# Designing a minibinder for a Cuniculiplasma HIT domain-containing protein

This site on a HIT domain-containing protein from Cuniculiplasma poses a problem of mixed chemistry: hydrophobic side chains lie among acids and bases, spread over helices and loops. A binder must cover the greasy parts while accommodating the charges beside them.

Target sequence: MVSLLEKCVFCSNVVTGKDAHIFYRTSTVIGFMDKYPVEEGHVLIIPSKHYENIFDIDSEVYLEIQQAAKKIASVLRDVFEADGINIGQNNGECARQMVMHYHLHIIPRHCGREIGWNRLQQSEEELENDCRRIEKRLNEINNID

Starting design, a 93-residue minibinder: SRERLRRAFEISVSMFNEMLGYLSERLRLSEEDVRELREAALASREEFEEAAERIIALAKDEKEKNRVEDLLIMIYQFAERALEILEEERRNN

Backbone model:
């Protein structure tokens, strides 16, 4: 317990793979399900190396994240039949950054639903099922190149 | 500046309350449980760790335990940040 309160939750659980639903992984970039989603299919993209936010992340790693985000956004639109995609990031405490490990949000949105920031209670099974659907679609797209 | 610190404090408190509310909803904590966690986070690391252990014990399995632990880490970190800001304001007195 003592060391738990001083660790980065993304480094501890996502980078290690200990407790995360990962659908995309390179040596530098990880894509995984947000466990506190505002919509079904809400995902995060992070660097494997710990950078606090946009102000200290290496430019080449930042660009890799944006390239992954473009591909992943298209997949989310298809998998969740989204009418639109929100992509955003919070950099700094006054911008409401919750975890001090750079992360990019990608959120499927639907017409007729309120666009909000209230979090959903999704089960681990629901997150895993959505994760596998995203992964399957990503693999299909990569086989077309 | 003092206005920047005030805004940072307000955001830290807002994030603390948001994550505490999420944890409370997930585990269906009583108002007393929530109050105890809030008070412990403001009191000391040791008191928070003791209160956190009681809350973690409510988790049904290892996966829920891990998620509860993550929430508690974030809750504590926001409480600590809010307290740091208050101390900085006292020094600028």
């Amino acid at each position: 317990m003592v060391s738990l309160l001083e660790k980065c939750v993304f480094c501890s659980n996502v980078v290690t793979g200990k407790d995360a639903h990962i659908f995309y992984r390179t040596s530098t970039v990880i894509g995984f399900m947000d466990k506190y989603p505002v919509e079904e299919g809400h995902v995060l993209i992070i660097p494997s190396k710990h950078y606090e936010n946009i102000f200290d992340i290496d430019s080449e790693v930042y660009l890799e994240i944006q390239q992954a985000a473009k591909k992943i956004a298209s997949v989310l639109r298809d998998v969740f039949e989204a009418d639109g995609i929100n992509i955003g990031q919070n950099n700094g405490e006054c911008a409401r950054q919750m975890v001090m490990h750079y992360h990019l949000h990608i959120i499927p949105r639907h017409c007729g639903r309120e666009i909000g920031w209230n979090r959903l209670q999704q089960s681990e099974e629901e997150l895993e099922n959505d994760c596998r659907r995203i992964e399957k679609r990503l693999n299909e797209i990569n086989n077309i190149d | 500046s003092r206005e920047r610190l005030r805004r940072a404090f307000e955001i830290s408190v807002s994030m603390f309350n948001e994550m505490l509310g999420y944890l409370s909803e997930r585990l269906r904590l009583s108002e007393e449980d929530v109050r105890e966690l809030r008070e412990a986070a403001l009191a000391s690391r040791e008191e928070f760790e003791e209160a956190a252990e009681r809350i973690i014990a409510l988790a049904k399995d290892e996966k829920e335990k891990n998620r509860v632990e993550d929430l508690l880490i974030m809750i504590y970190q926001f409480a600590e940040r809010a307290l740091e800001i208050l101390e900085e304001e006292r020094r600028n007195n």

All structures and outcomes here are computed by structure prediction, not measured. Each variant carries substitutions in the binder and is compared with the incumbent, the best design so far.

## Variant 1: I73V

Q: Does I73V gain or lose predicted affinity relative to the incumbent?

A: Neither; predicted affinity is conserved. On binder helix 4, valine covers the target's Leu4, Leu5 and Val9 just as isoleucine does, so the extra carbon seems dispensable. The starting design remains the incumbent.

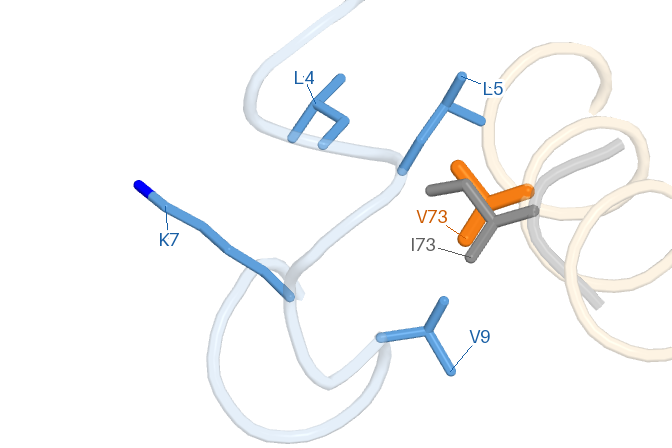
I73V beside target Leu4, Leu5 and Val9, with the old side chain gray, the new one orange and target residues blue. In every panel, a dashed line is a polar contact in that particular model; the text goes by what most predictions agree on, which may be fewer bonds.

## Variant 2: E18K

Q: E18K would impair predicted recognition of the target. True?

A: True, so it is dropped. Glu18, on binder helix 1, forms salt bridges with target Arg96 and Arg119. The variant cannot be placed reliably, but lysine would presumably turn that attraction into repulsion.

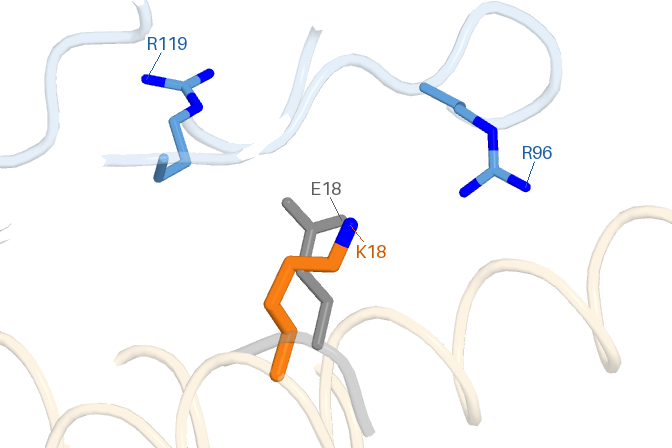
E18K with target Arg96 and Arg119.

## Variant 3: R67N

Q: If R67N were the only change, would predicted binding remain the same?

A: Yes, roughly, and the incumbent stays. Arg67, on binder helix 4, touches target Tyr36, hydrogen-bonds to the Gln122 backbone and pairs with Glu124. Asparagine instead hydrogen-bonds to target Lys35 and Glu124, which may compensate.

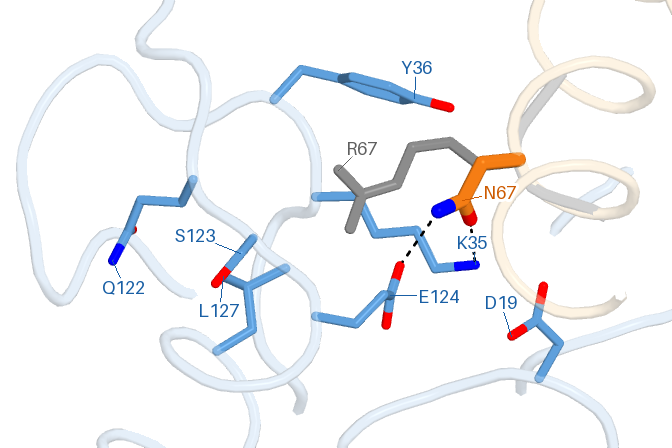
R67N near target Lys35, Tyr36, Gln122 and Glu124.

## Variant 4: M19Y and M74F

Q: Might the M19Y and M74F variant be expected to bind more poorly?

A: Yes, poorer binding is expected, and neither is kept. Binder Met19 rests on target Met98, and binder Met74 on target Tyr36. Rigid rings may fit less well than flexible methionines, but the pose is uncertain and either substitution could be responsible.

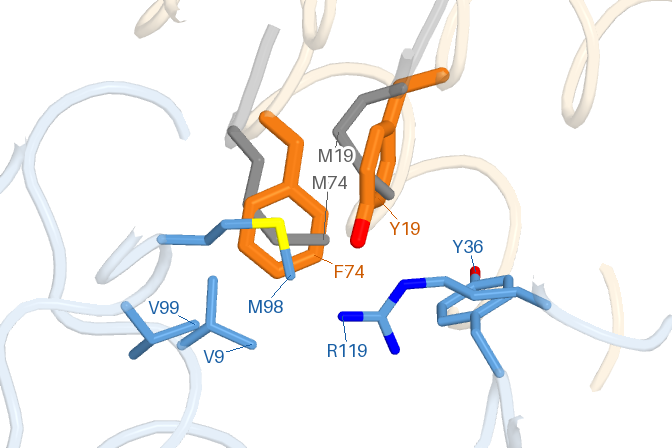
M19Y and M74F around target Tyr36 and Met98.

## Variant 5: R67F and Q77E

Q: Do R67F and Q77E together raise or lower predicted affinity?

A: They lower it and are discarded. No dependable pose emerges. Phenylalanine cannot reproduce binder Arg67's salt bridge with target Glu124, while glutamate lacks the amide with which binder Gln77 hydrogen-bonds to the target's Lys7 backbone. Their effects cannot be separated.

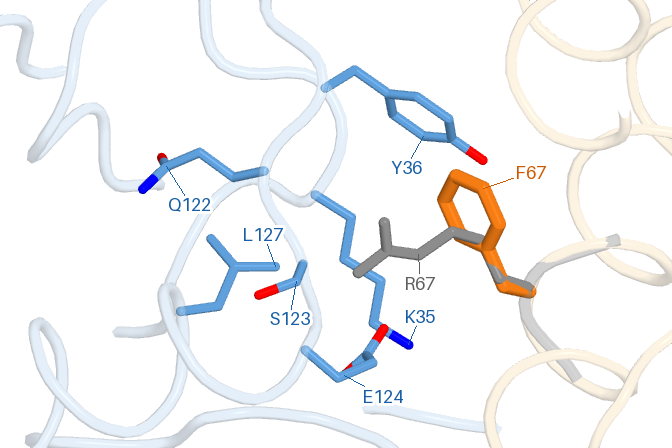
R67F near target Tyr36, Gln122 and Glu124.

## Variant 6: R45K and Q77R

Q: R45K with Q77R would impair modelled recognition. True?

A: Not true; it stays steady, as does the incumbent. On binder helix 3, Lys45 keeps the salt bridge with target Glu6 and trades contact with Val2 for Leu5. Binder Arg77 only grazes target Lys7, suggesting that the original backbone hydrogen bond is expendable.

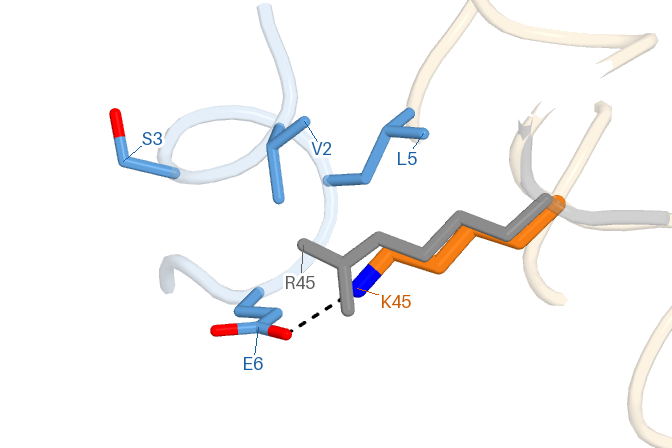
R45K beside target Val2, Leu5 and Glu6.

## Variant 7: R26D

Q: With R26D alone, would computed binding remain the same?

A: Yes, approximately, so nothing is carried forward. Despite the charge reversal on binder helix 1, aspartate still hydrogen-bonds to target Gln121 and adds a bond to Tyr36. That may offset losses elsewhere, including binder Glu18's bridge to target Arg119.

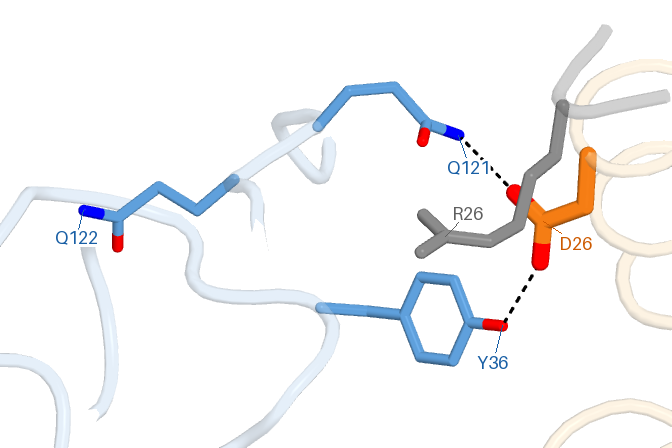
R26D with target Tyr36 and Gln121.

## Variant 8: I56L and D70K

Q: Might I56L with D70K be expected to weaken binding?

A: Yes, far poorer binding is expected, and both are dropped. Binder Ile56 touches target Met1; binder Asp70 contacts target Val9 and Asn13, near Asp19. Lysine might be repelled by the target's neighbouring Lys35, but the paired substitutions and unreliable pose leave this unproven.

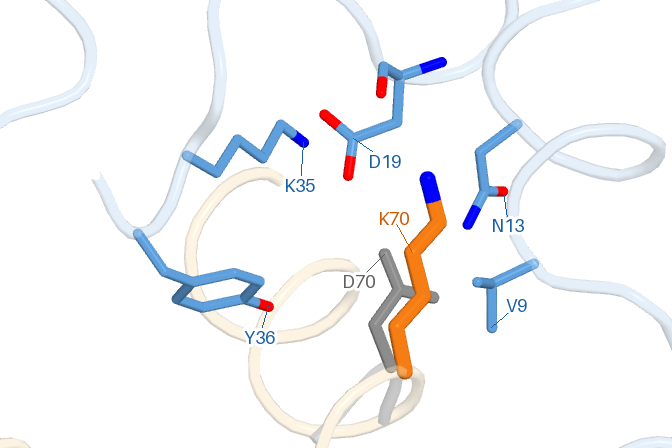
D70K, laid onto the earlier design's pose, among target Asn13, Asp19 and Lys35.

## Variant 9: Q77F

Q: Does Q77F gain or lose modelled affinity?

A: Neither, and the incumbent stands. On binder helix 4, the hydrogen bond to the target's Lys7 backbone gives way to a ring lying against target Met100, apparently an even exchange.

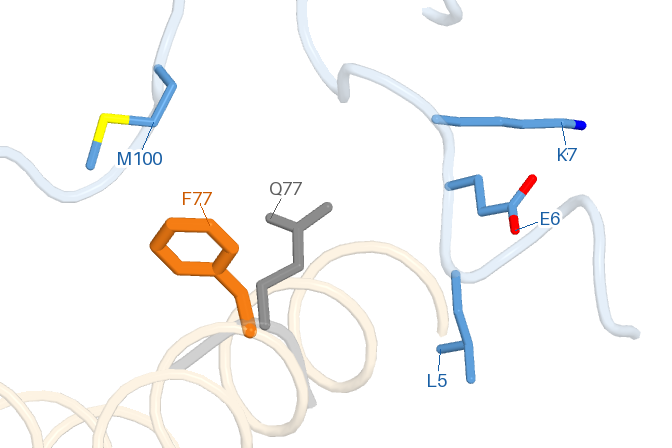
Q77F near target Lys7 and Met100.

## Variant 10: I56T

Q: I56T would impair predicted recognition. True?

A: Not true; it holds steady, and Ile56 stays. On binder helix 3, the smaller, polar threonine loses touch with target Met1, so that contact probably contributes little.

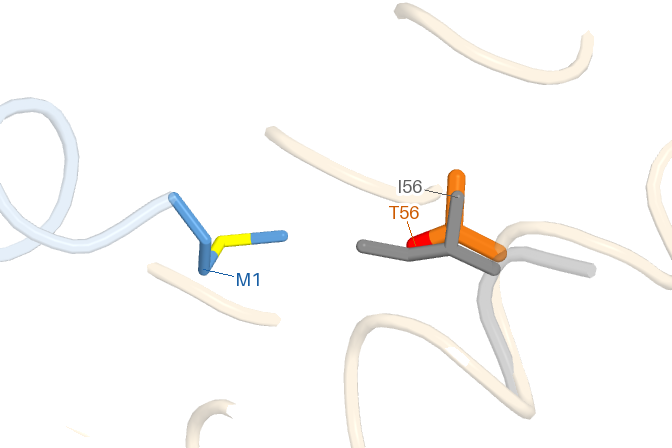
I56T beside target Met1.

## Variant 11: E49D and E69Q

Q: If E49D and E69Q were the only differences, would predicted binding remain the same?

A: Yes, about the same, so neither is adopted. Binder Glu49 touches target Met1, Val2 and Leu5, and binder Glu69 touches Leu4; neither replacement holds a lasting contact. Binder Arg45 also loses target Glu6, suggesting that this edge of the interface is forgiving.

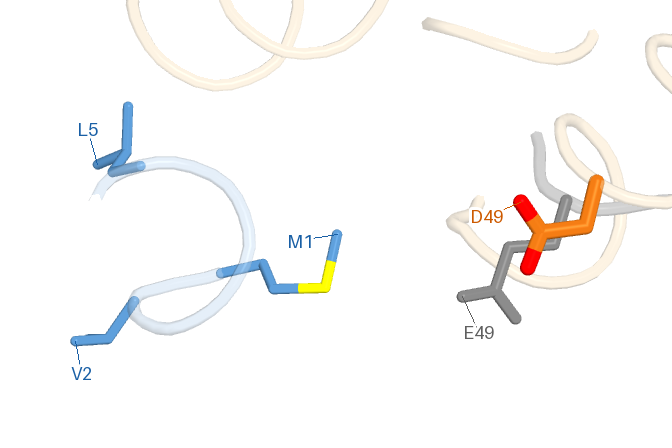
E49D near target Met1, Val2 and Leu5.

## Variant 12: F78H

Q: Might the F78H variant be expected to bind more poorly?

A: No; it should bind far better, and it becomes the incumbent. On binder helix 4, phenylalanine simply leans on target Met98. Histidine keeps that packing and adds a hydrogen bond to the Met98 backbone. The gain plausibly comes from a ring that also satisfies a polar group in the loop.

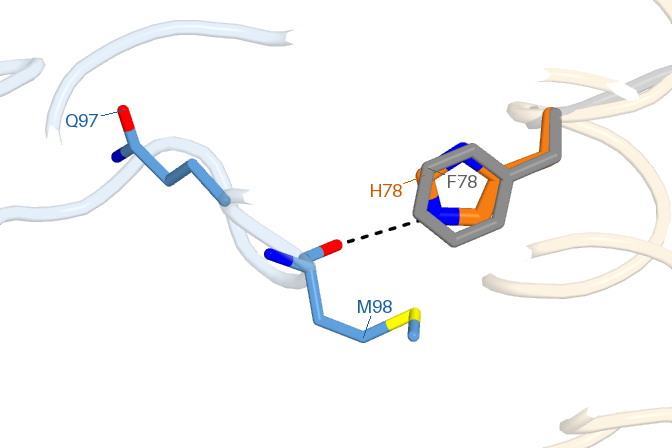
F78H with target Gln97 and Met98.

## Variant 13: D70E

Q: Does D70E gain or lose predicted affinity against the new incumbent?

A: It gains greatly and is carried forward. In the incumbent, binder Asp70 touches target Val9, hydrogen-bonds to Asn13 and pairs with Lys35, but sits near the like-charged Asp19. Glutamate keeps the favorable contacts and adds a hydrogen bond to target Tyr36. Its extra methylene probably positions the carboxylate better.

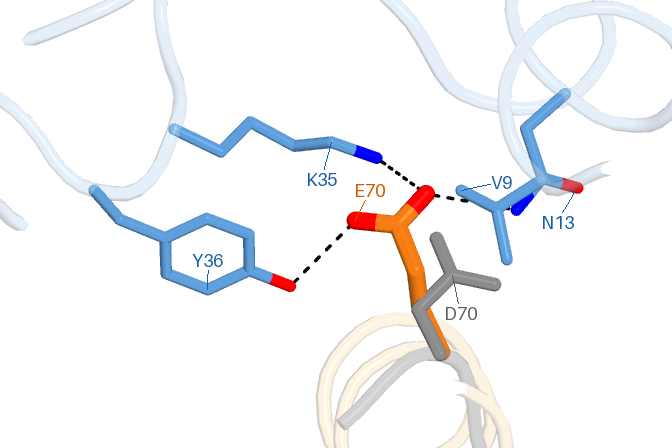
D70E among target Val9, Asn13, Lys35 and Tyr36.

## Variant 14: E70I

Q: E70I would impair computed recognition. True?

A: True, severely, so binder Glu70 stays. Isoleucine presses against target Val9, Asn13 and Asp19 but offers no hydrogen bonds and no charge for Lys35. Packing alone seems a poor substitute in such polar surroundings.

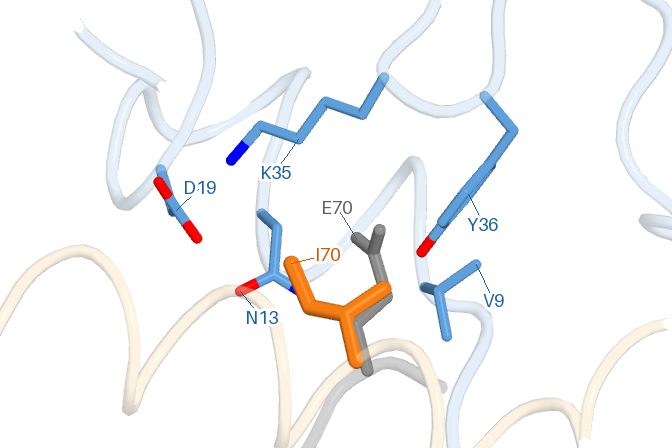
E70I among target Val9, Asn13, Asp19 and Lys35.

## Variant 15: E70S

Q: With only E70S changed, would predicted binding remain the same?

A: No, it would decrease, and the incumbent stays. Serine preserves the hydrogen bond to target Asn13 but loses Val9, Lys35 and Tyr36. Retaining some polar bonding may explain why it costs less than isoleucine.

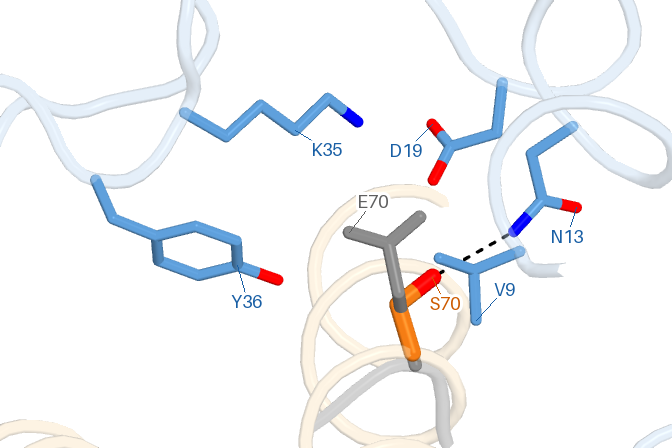
E70S near target Asn13, Lys35 and Tyr36.

## Variant 16: E70F and Q77D

Q: Might E70F with Q77D be expected to bind more poorly?

A: Yes, much poorer binding is expected, and both are rejected. The pose is too uncertain to interpret. Phenylalanine cannot supply binder Glu70's polar bonds, echoing the isoleucine result, but aspartate may also disrupt binder Gln77's bonds to the target backbone at Leu5 and Lys7.

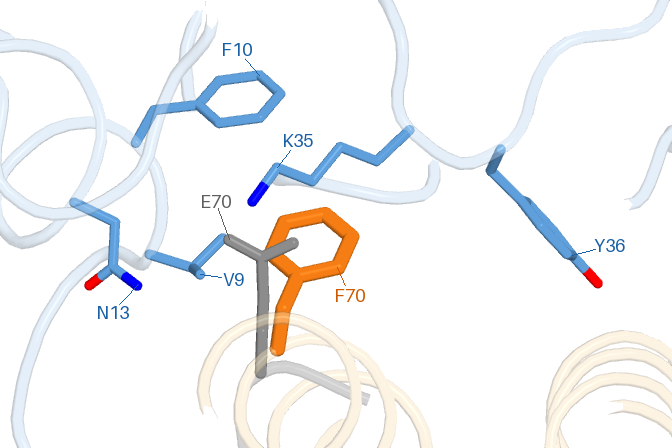
E70F near target Val9, Asn13, Lys35 and Tyr36.

## Variant 17: R67Y and I73E

Q: Do R67Y and I73E together raise or lower modelled affinity?

A: They lower it sharply and are dropped. Binder Tyr67 still touches target Lys35 and Tyr36, adding a bond to the Lys35 backbone, but loses Glu124. Binder Glu73 keeps only target Val9, abandoning Leu4 and Leu5. A charge on that hydrophobic patch is a plausible cause, though it is not tested alone.

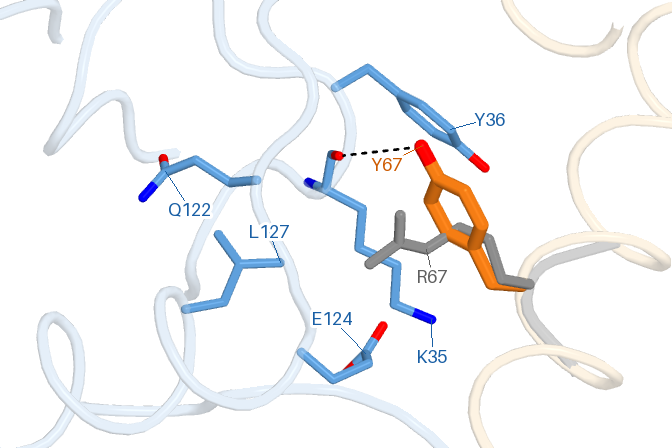
R67Y near target Lys35, Tyr36 and Glu124.

## Variant 18: R26Y and R81K

Q: R26Y with R81K would impair predicted recognition. True?

A: Not true; it would improve, and both join the incumbent. Binder Tyr26 rests on target Gln121 without arginine's hydrogen bond, and binder Lys81 touches target Glu93 without the former salt bridge. These local changes do not explain the gain. New contacts elsewhere might: binder Ser12 and Met15 reach target Glu93, and binder Met19 reaches Arg119. Neither substitution can be credited alone.

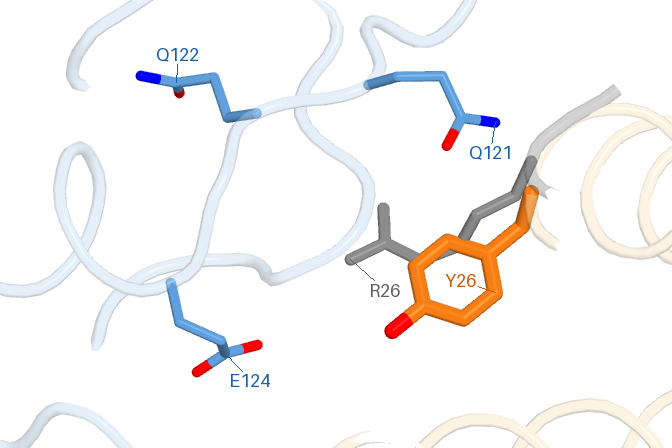
R26Y beside target Gln121.

## Variant 19: M19K and Y26N

Q: If M19K and Y26N were the only differences, would computed binding remain the same?

A: No, it would fall steeply, so neither is kept. Binder Lys19 retains target Met98 but loses Tyr36 and Arg119, while binder Asn26 merely brushes Tyr36 and Gln121. Binder Glu18 and Tyr22 also lose polar bonds to this target loop. Lysine may be repelled by Arg119, although the pairing prevents firm blame.

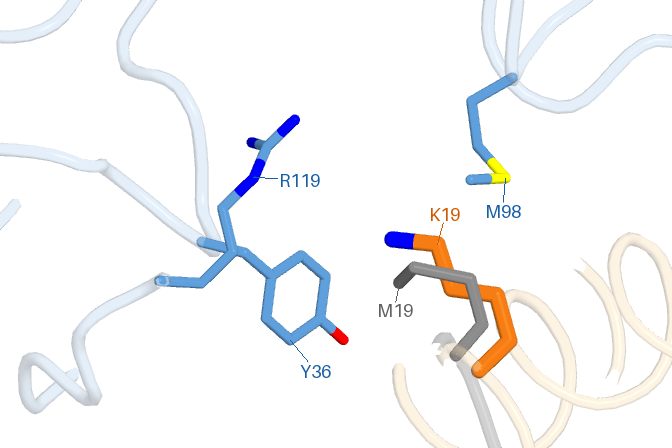
M19K with target Tyr36, Met98 and Arg119.

## What this target wants from a binder

The best design is variant 18, which carries R26Y, D70E, F78H and R81K. Its interface is modelled with confidence, and it is predicted to bind far better than the start.

Final sequence: SRERLRRAFEISVSMFNEMLGYLSEYLRLSEEDVRELREAALASREEFEEAAERIIALAKDEKEKNRVEELLIMIYQHAEKALEILEEERRNN

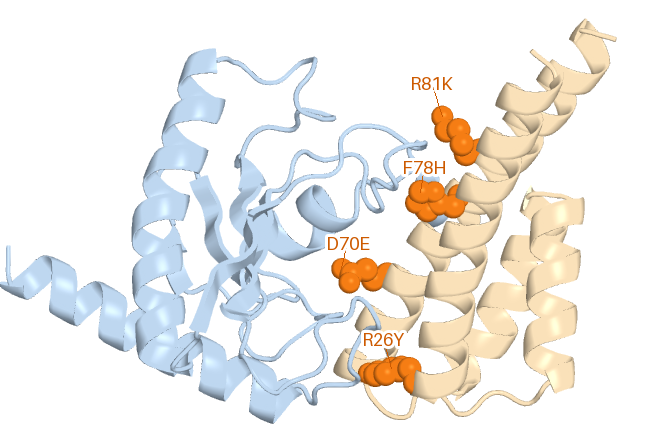
The final complex, with the target pale blue, the binder pale orange and side chains that differ from the start as orange spheres.

The predictions most clearly favor well-placed polar groups on binder helix 4. Position 70 prefers glutamate, which engages target Asn13, Lys35 and Tyr36 together. Position 78 prefers histidine, which both packs against target Met98 and bonds to its backbone.

On binder helix 1, they favor keeping Glu18 opposite target Arg96 and Arg119. The binder's Met15, Met19, Tyr22 and Met74 cover the surface around target Tyr36 and Met98, though none is tested alone. Binder position 73 accepts isoleucine or valine against the target's first helix, and Tyr26 with Lys81 is favored as a pair. Binder positions 45, 49, 56 and 69 tolerate the changes tried, while 67 accepts asparagine and 77 accepts arginine or phenylalanine.

The predictions argue against lysine at binder position 18 and against shortening the acid at 70 or making it neutral. Rings at 19, 67 or 74, lysine at 19 or 70, and acids at 73 or 77 also warrant caution, though each appears only alongside another substitution.